Shaping a minibinder against a Knr4/Smi1-like protein

The starting design is a 70-residue minibinder that lays two strands and their neighbouring loops across its target, a Knr4/Smi1-like domain-containing protein from Chitinophaga. Every structure and outcome here is computed, with no experiment behind it.

Target: MRLKYLLFLEPYMDVLGKYEKLEGISEEEIEDLERAFNVTLPDAYKEYLLFFGKESGQLLTAYYTEIKYLPETRSEAIAALNFDDEKPGPKADINENYFLFGQWQGYVFYFFDCTEKHEDPPVYILRDSGEIILYKPSFSSFIKEDGLNPVIEASK

Starting design: MKVKEIIVTIPVKNKKGEIIKIKFAIPIPSDYEFEEEDLELSDEELYQKIFEEQKKKGRPVKGIIIEVDV

The binder's Ile10, Phe24, Ile26 and Tyr47 gather around the target's Trp104, and its strands reach the target's Tyr19 at one end and Tyr107 at the other. The binder's Arg59 forms a salt bridge with the target's Asp128, and its Lys62 with the target's Glu72 and Glu76. All mutations are in the binder, and each mutant is built from and compared with the running best, initially this design.

Q: Are I22K, F24Y and R59K together predicted to favour binding?

A: No, they are strongly unfavourable, and no reliable pose emerges. The binder's Ile22 lay against the target's Thr61 and Pro150, its Phe24 against Ala62, Tyr63 and Trp104, and its Arg59 against Phe83 and Asp128. Adding polarity at hydrophobic contacts may be costly, but no mutation can be singled out.

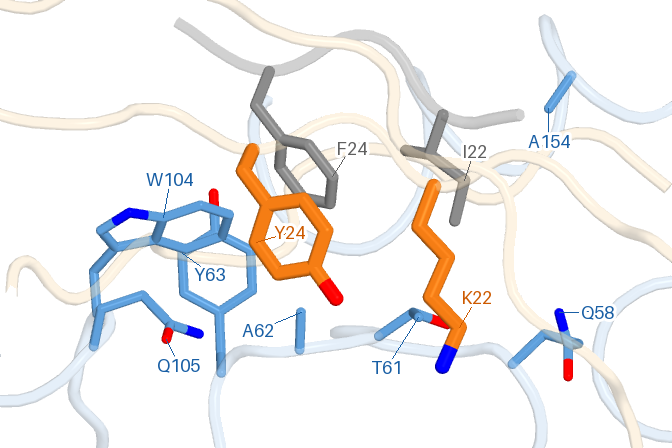
F24Y and I22K, laid onto the earlier pose near the target's Thr61, Tyr63 and Trp104, with old side chains gray, new ones orange and target residues blue. Here and below, any dashes link polar atoms that lie close in one sampled model; the text follows the consensus of the predictions, so the two can differ.

Q: What do I20F, I28F and P60A do to the predicted interaction?

A: They loosen it, leaving the placement uncertain. The binder's Ile20 touched the target's Tyr19, its Ile28 made a backbone hydrogen bond to Arg127, and its Pro60 only grazed the surface. Bulkier rings or a more flexible loop could be responsible.

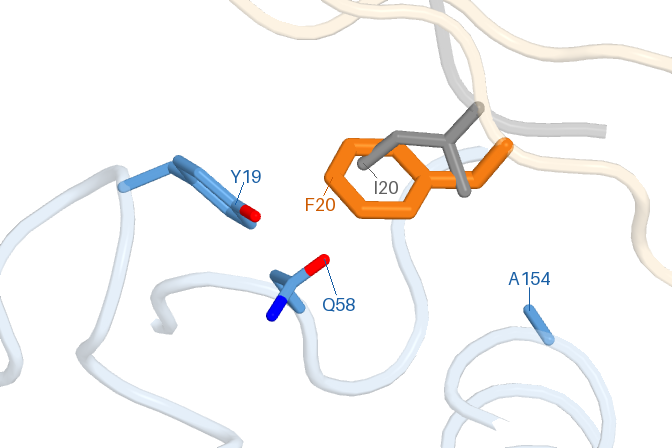
I20F beside the target's Tyr19, Gln58 and Ala154.

Q: Does Q54R give a predicted stronger binder, a weaker one or no change?

A: No change. The binder's Gln54 had no lasting contact, whereas arginine reaches the target's Tyr107 and pairs with Asp128. Elsewhere, the binder's Phe24 gains contact with the target's Thr61 while its Lys16 stops resting on Tyr19. The mutation is not kept.

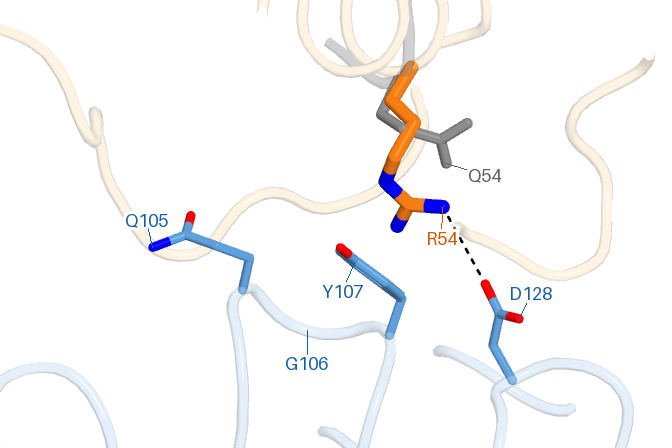
Q54R near the target's Tyr107 and Asp128.

Q: Do P27E, F51L and P60E weaken predicted binding?

A: Yes, greatly, and the binder finds no convincing position. Its Pro27 sat against the target's Val108 with a backbone hydrogen bond to Tyr107, while its Phe51 and Pro60 were marginal. Replacing prolines with glutamates adds flexibility and negative charge, either of which might hurt.

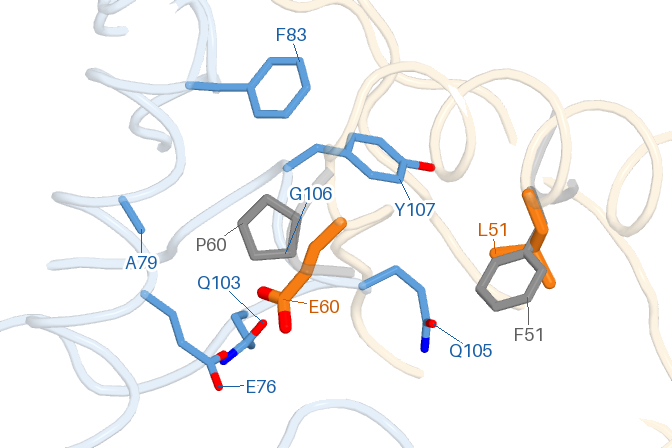
P60E and F51L, laid onto the earlier pose near the target's Glu76, Phe83 and Gln105.

Q: Is K57E a favourable change in the prediction?

A: No, it is unfavourable, and the pose becomes doubtful. The binder's Lys57 merely brushed the target's Phe83, so direct contacts explain little. Negative charge may be unwelcome on a face that approaches acidic target residues.

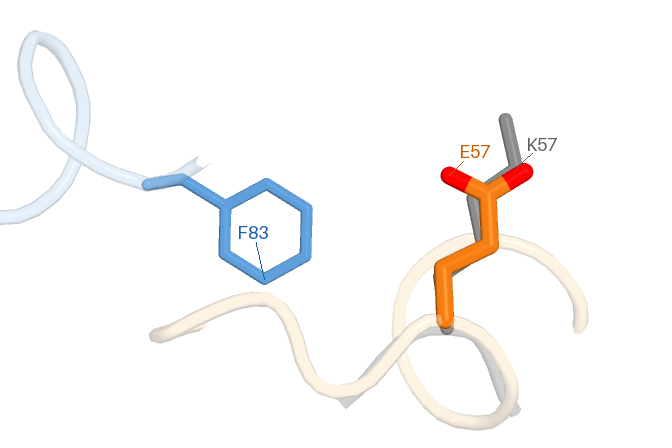
K57E beside the target's Phe83.

Q: How do I20V, F24K and F51K affect the modelled interaction?

A: They tighten it greatly, and this mutant becomes the running best. The pose shifts. Binder position 20 moves from the target's Tyr19 to Ala154, and position 51 loses its faint contact with Gln105. The binder's Lys24 still lies along the target's Tyr63 and Trp104, but adds hydrogen bonds to Tyr63 and Tyr110 and a salt bridge to Asp146.

Lysine plausibly suits this spot because its carbon chain can rest on rings while its charged tip finds polar partners. The binder's Val8 and Val12 also gain the target's Trp104 and Pro150, respectively. Credit belongs to the mutations as a group.

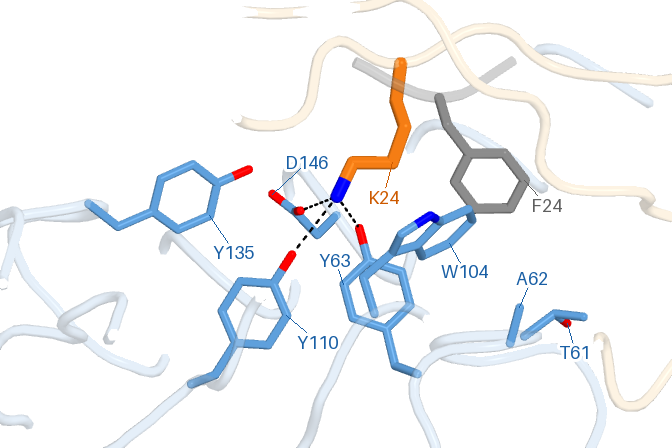
F24K among the target's Tyr63, Trp104, Tyr110 and Asp146.

Q: Where does N14R fall in the prediction: stronger binder, weaker binder or no change?

A: Much weaker binder. The binder's Asn14 made a backbone hydrogen bond to the target's Tyr19. Arginine forms a salt bridge with the target's Glu20 and hydrogen bonds to Gln58 and Thr61, but the pose shifts, and the binder's Val8 and Val12 leave Trp104 and Pro150. The polar gains seem to cost a better hydrophobic fit.

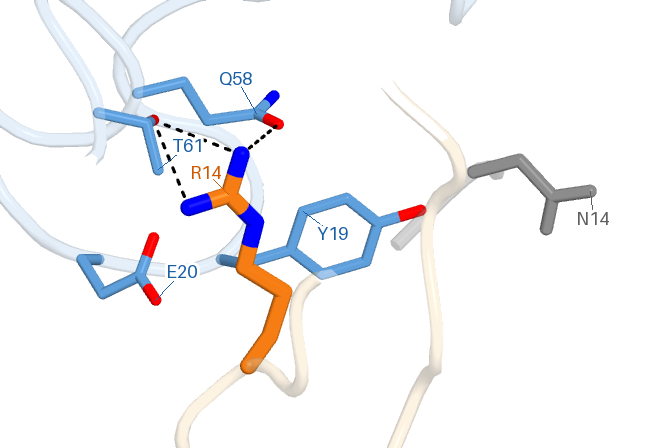
N14R near the target's Tyr19, Glu20, Gln58 and Thr61, with the old binder laid onto the new pose.

Q: Are P27K, S30R and D31Q expected to weaken binding?

A: Yes, severely, with no dependable pose. The binder's Pro27 nestled against the target's Val108, Ile125 and Arg127, and its Ser30 hydrogen-bonded to Asp128. Long, charged replacements may fit poorly, outweighing any relief from removing the binder's Asp31 near the target's Asp85 and Asp128.

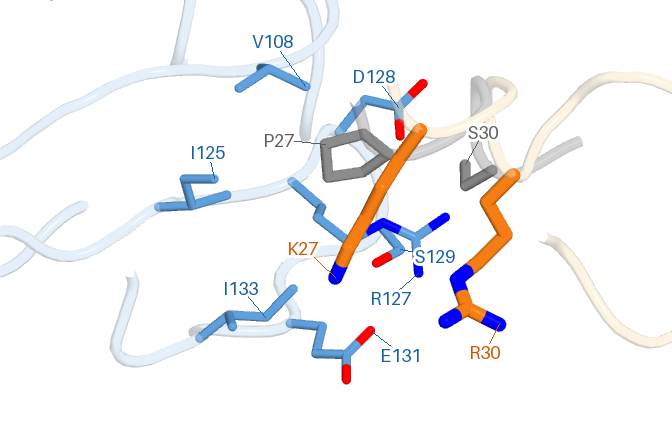
S30R and P27K, laid onto the earlier pose near the target's Val108, Arg127 and Asp128.

Q: Would K15E, K24D and R59M be favourable for predicted binding?

A: No, they are very unfavourable, and the complex is left unresolved. The binder's Lys15 made backbone hydrogen bonds to the target's Lys18 and Tyr19, while its Lys24 and Arg59 paired with Asp146 and Asp128. Both salt bridges become impossible and Asp146 would face a like charge, though the effects cannot be separated.

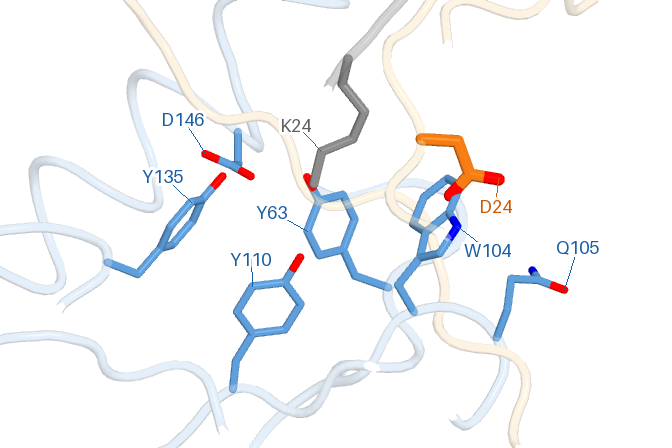
K24D, laid onto the earlier pose near the target's Tyr63, Tyr110 and Asp146.

Q: What does V8L do to the computed interaction?

A: It loosens it sharply, and no trustworthy pose remains. The binder's Val8 rested on the target's Trp104. Leucine is also hydrophobic, but longer and less inclined to form strands, so shape probably matters here.

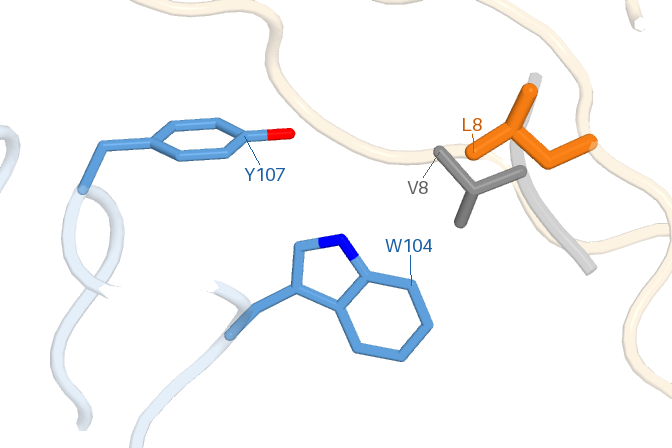
V8L beside the target's Trp104 and Tyr107.

Q: Is a mutant with V12Q, K57M and I64L predicted to be stronger, weaker or unchanged?

A: Much weaker, with its placement unclear. The binder's Val12 sat on the target's Pro150, Val151 and Ala154, while its Lys57 and Ile64 made only glancing contact. Polar glutamine on that hydrophobic patch is a plausible but unproven cause.

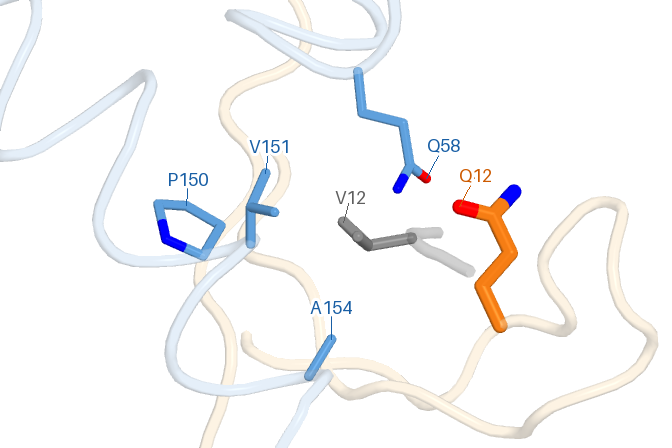
V12Q, laid onto the earlier pose near the target's Pro150, Val151 and Ala154.

Q: Does E53K weaken modelled binding?

A: No, binding looks unaffected. Neither glutamate nor lysine at this binder helix position keeps contact with the target, which probably explains why reversing the charge matters so little. It is not kept.

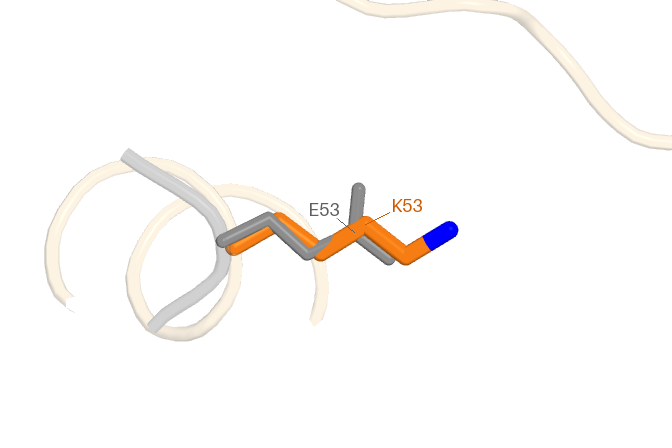
E53K, with no target residue close enough to be drawn.

Q: Do the predictions count R59E as favourable?

A: No, it is highly unfavourable, and the binder has no settled pose. Its Arg59 lay against the target's Phe83 and paired with Asp128. Glutamate is shorter and would probably repel that aspartate.

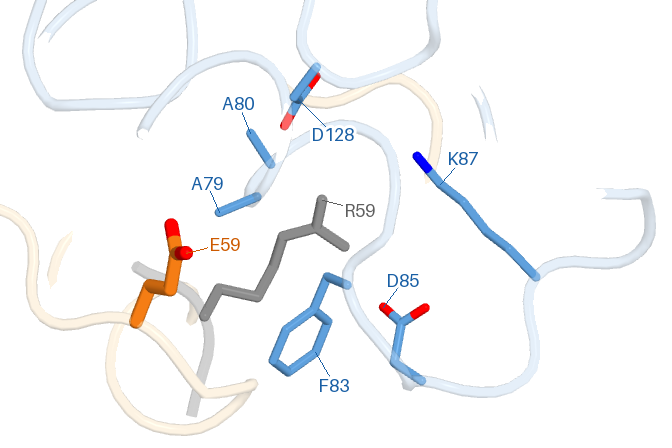
R59E, laid onto the earlier pose near the target's Phe83, Asp85 and Asp128.

Q: What happens to the predicted interaction with P11I, G58A and K62R?

A: It loosens greatly, and the pose is uncertain. The binder's Pro11 and Gly58 only skimmed the target, while its Lys62 paired with the target's Glu72 and Glu76. Arginine keeps that charge, so its bulk, or backbone effects from replacing proline and glycine, may be responsible.

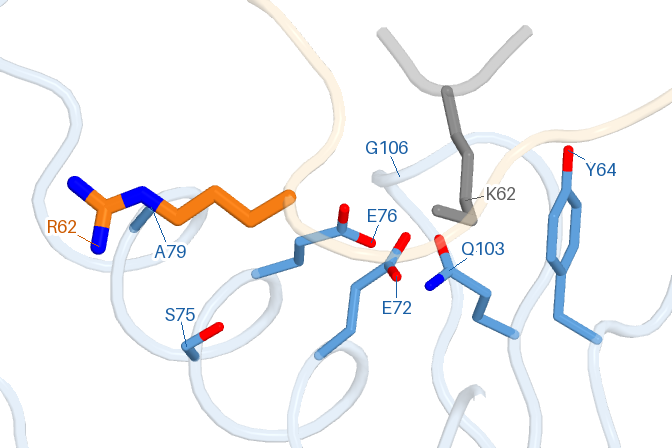
K62R, laid onto the earlier pose near the target's Tyr64, Glu72 and Glu76.

Q: On the current running best, is Q54R predicted to give a stronger binder, a weaker one or no change?

A: Stronger binder, and it becomes the running best. Where glutamine had no stable contact, the binder's Arg54 rests on the target's Tyr107 and hydrogen-bonds to the Gln105 backbone. The binder's Lys62 also gains a backbone hydrogen bond to Gln105, although its Arg59 loses the salt bridge to Asp128. This mutation was neutral earlier, so its value seems to depend on the surrounding pose.

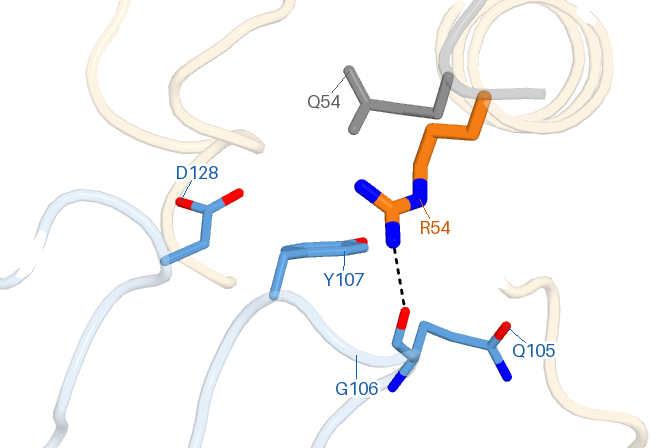
Q54R near the target's Gln105, Gly106 and Tyr107.

Q: Is R54K expected to weaken binding?

A: Yes, markedly. Lysine loses arginine's contacts with the target's Gln105 and Tyr107 and just grazes Gly106. The hydrogen bond from the binder's Tyr47 to the target's Trp104 also goes. Since the charge is unchanged, arginine's reach and flat, hydrogen-bonding tip appear to be what counts.

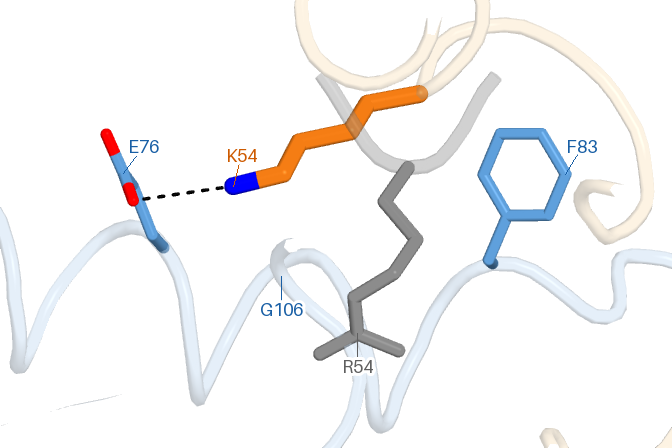
R54K near the target's Glu76, Phe83 and Gly106, with the old binder laid onto the new pose.

Q: Is R59V favourable for modelled binding?

A: No, it is strongly unfavourable. Valine still touches the target's Phe83, and there was no salt bridge left to lose, so local contacts do not explain the drop. Farther off, the binder's Pro27 leaves the target's Ile125 and Arg127, suggesting that arginine helps maintain the wider fit.

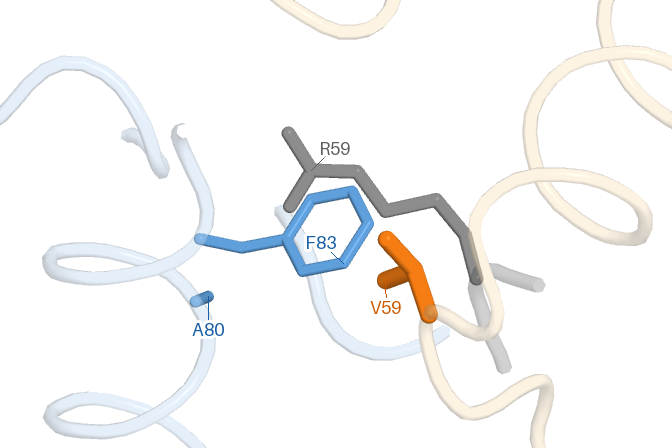
R59V beside the target's Ala80 and Phe83.

Q: What does V12L do to the predicted interaction?

A: Nothing notable; the interaction holds. Leucine keeps valine's contacts with the target's Pro150, Val151 and Ala154 and adds Gln58 and Thr61, while the binder's Pro11 loses Thr61. The patch seems to tolerate a larger hydrophobic group without rewarding it, so valine stays.

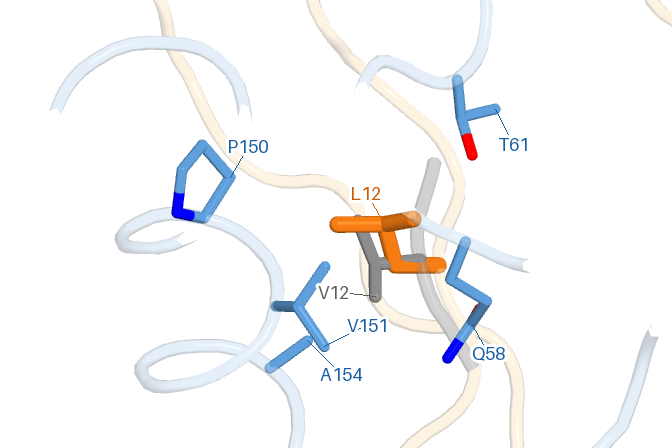
V12L among the target's Thr61, Pro150, Val151 and Ala154.

The best design overall carries I20V, F24K, F51K and Q54R. It is predicted to bind far better than the start, with a confidently modelled interface.

Final design: MKVKEIIVTIPVKNKKGEIVKIKKAIPIPSDYEFEEEDLELSDEELYQKIKEERKKKGRPVKGIIIEVDV

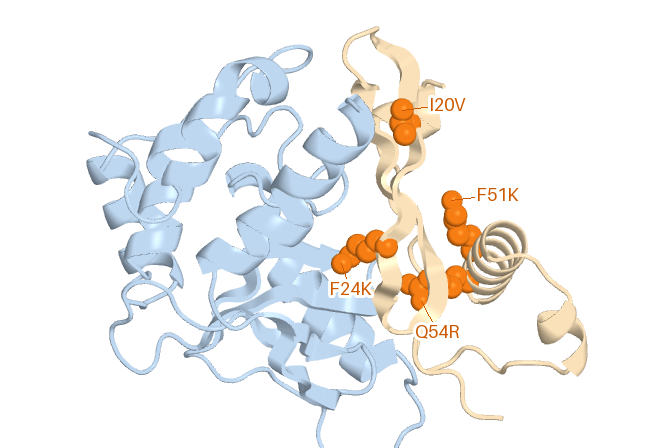
The final complex, with the target pale blue, the binder pale orange and side chains that differ from the start as orange spheres.

The predictions favour hydrophobic binder strands: Val8, Ile10 and Ile26 around the target's Trp104, Val12, Val20 and Ile22 along its Pro150 to Ala154 stretch, and Pro27 against its Val108 and Ile125. Binder position 8 prefers valine to leucine, while position 12 accepts either.

Around that core, they favour particular positive binder residues: Arg54 by the target's Gln105 and Tyr107, and Arg59 by Phe83. The best design also sets its Lys24 against the target's Tyr63 and Asp146, its Lys62 against Glu72 and Glu76, and its Ser30 against Asp128, though none is tested alone.

They disfavour glutamate at binder positions 57 and 59, valine at 59, lysine in place of Arg54, and arginine at 14, where new polar contacts come at the expense of the strands' hydrophobic fit.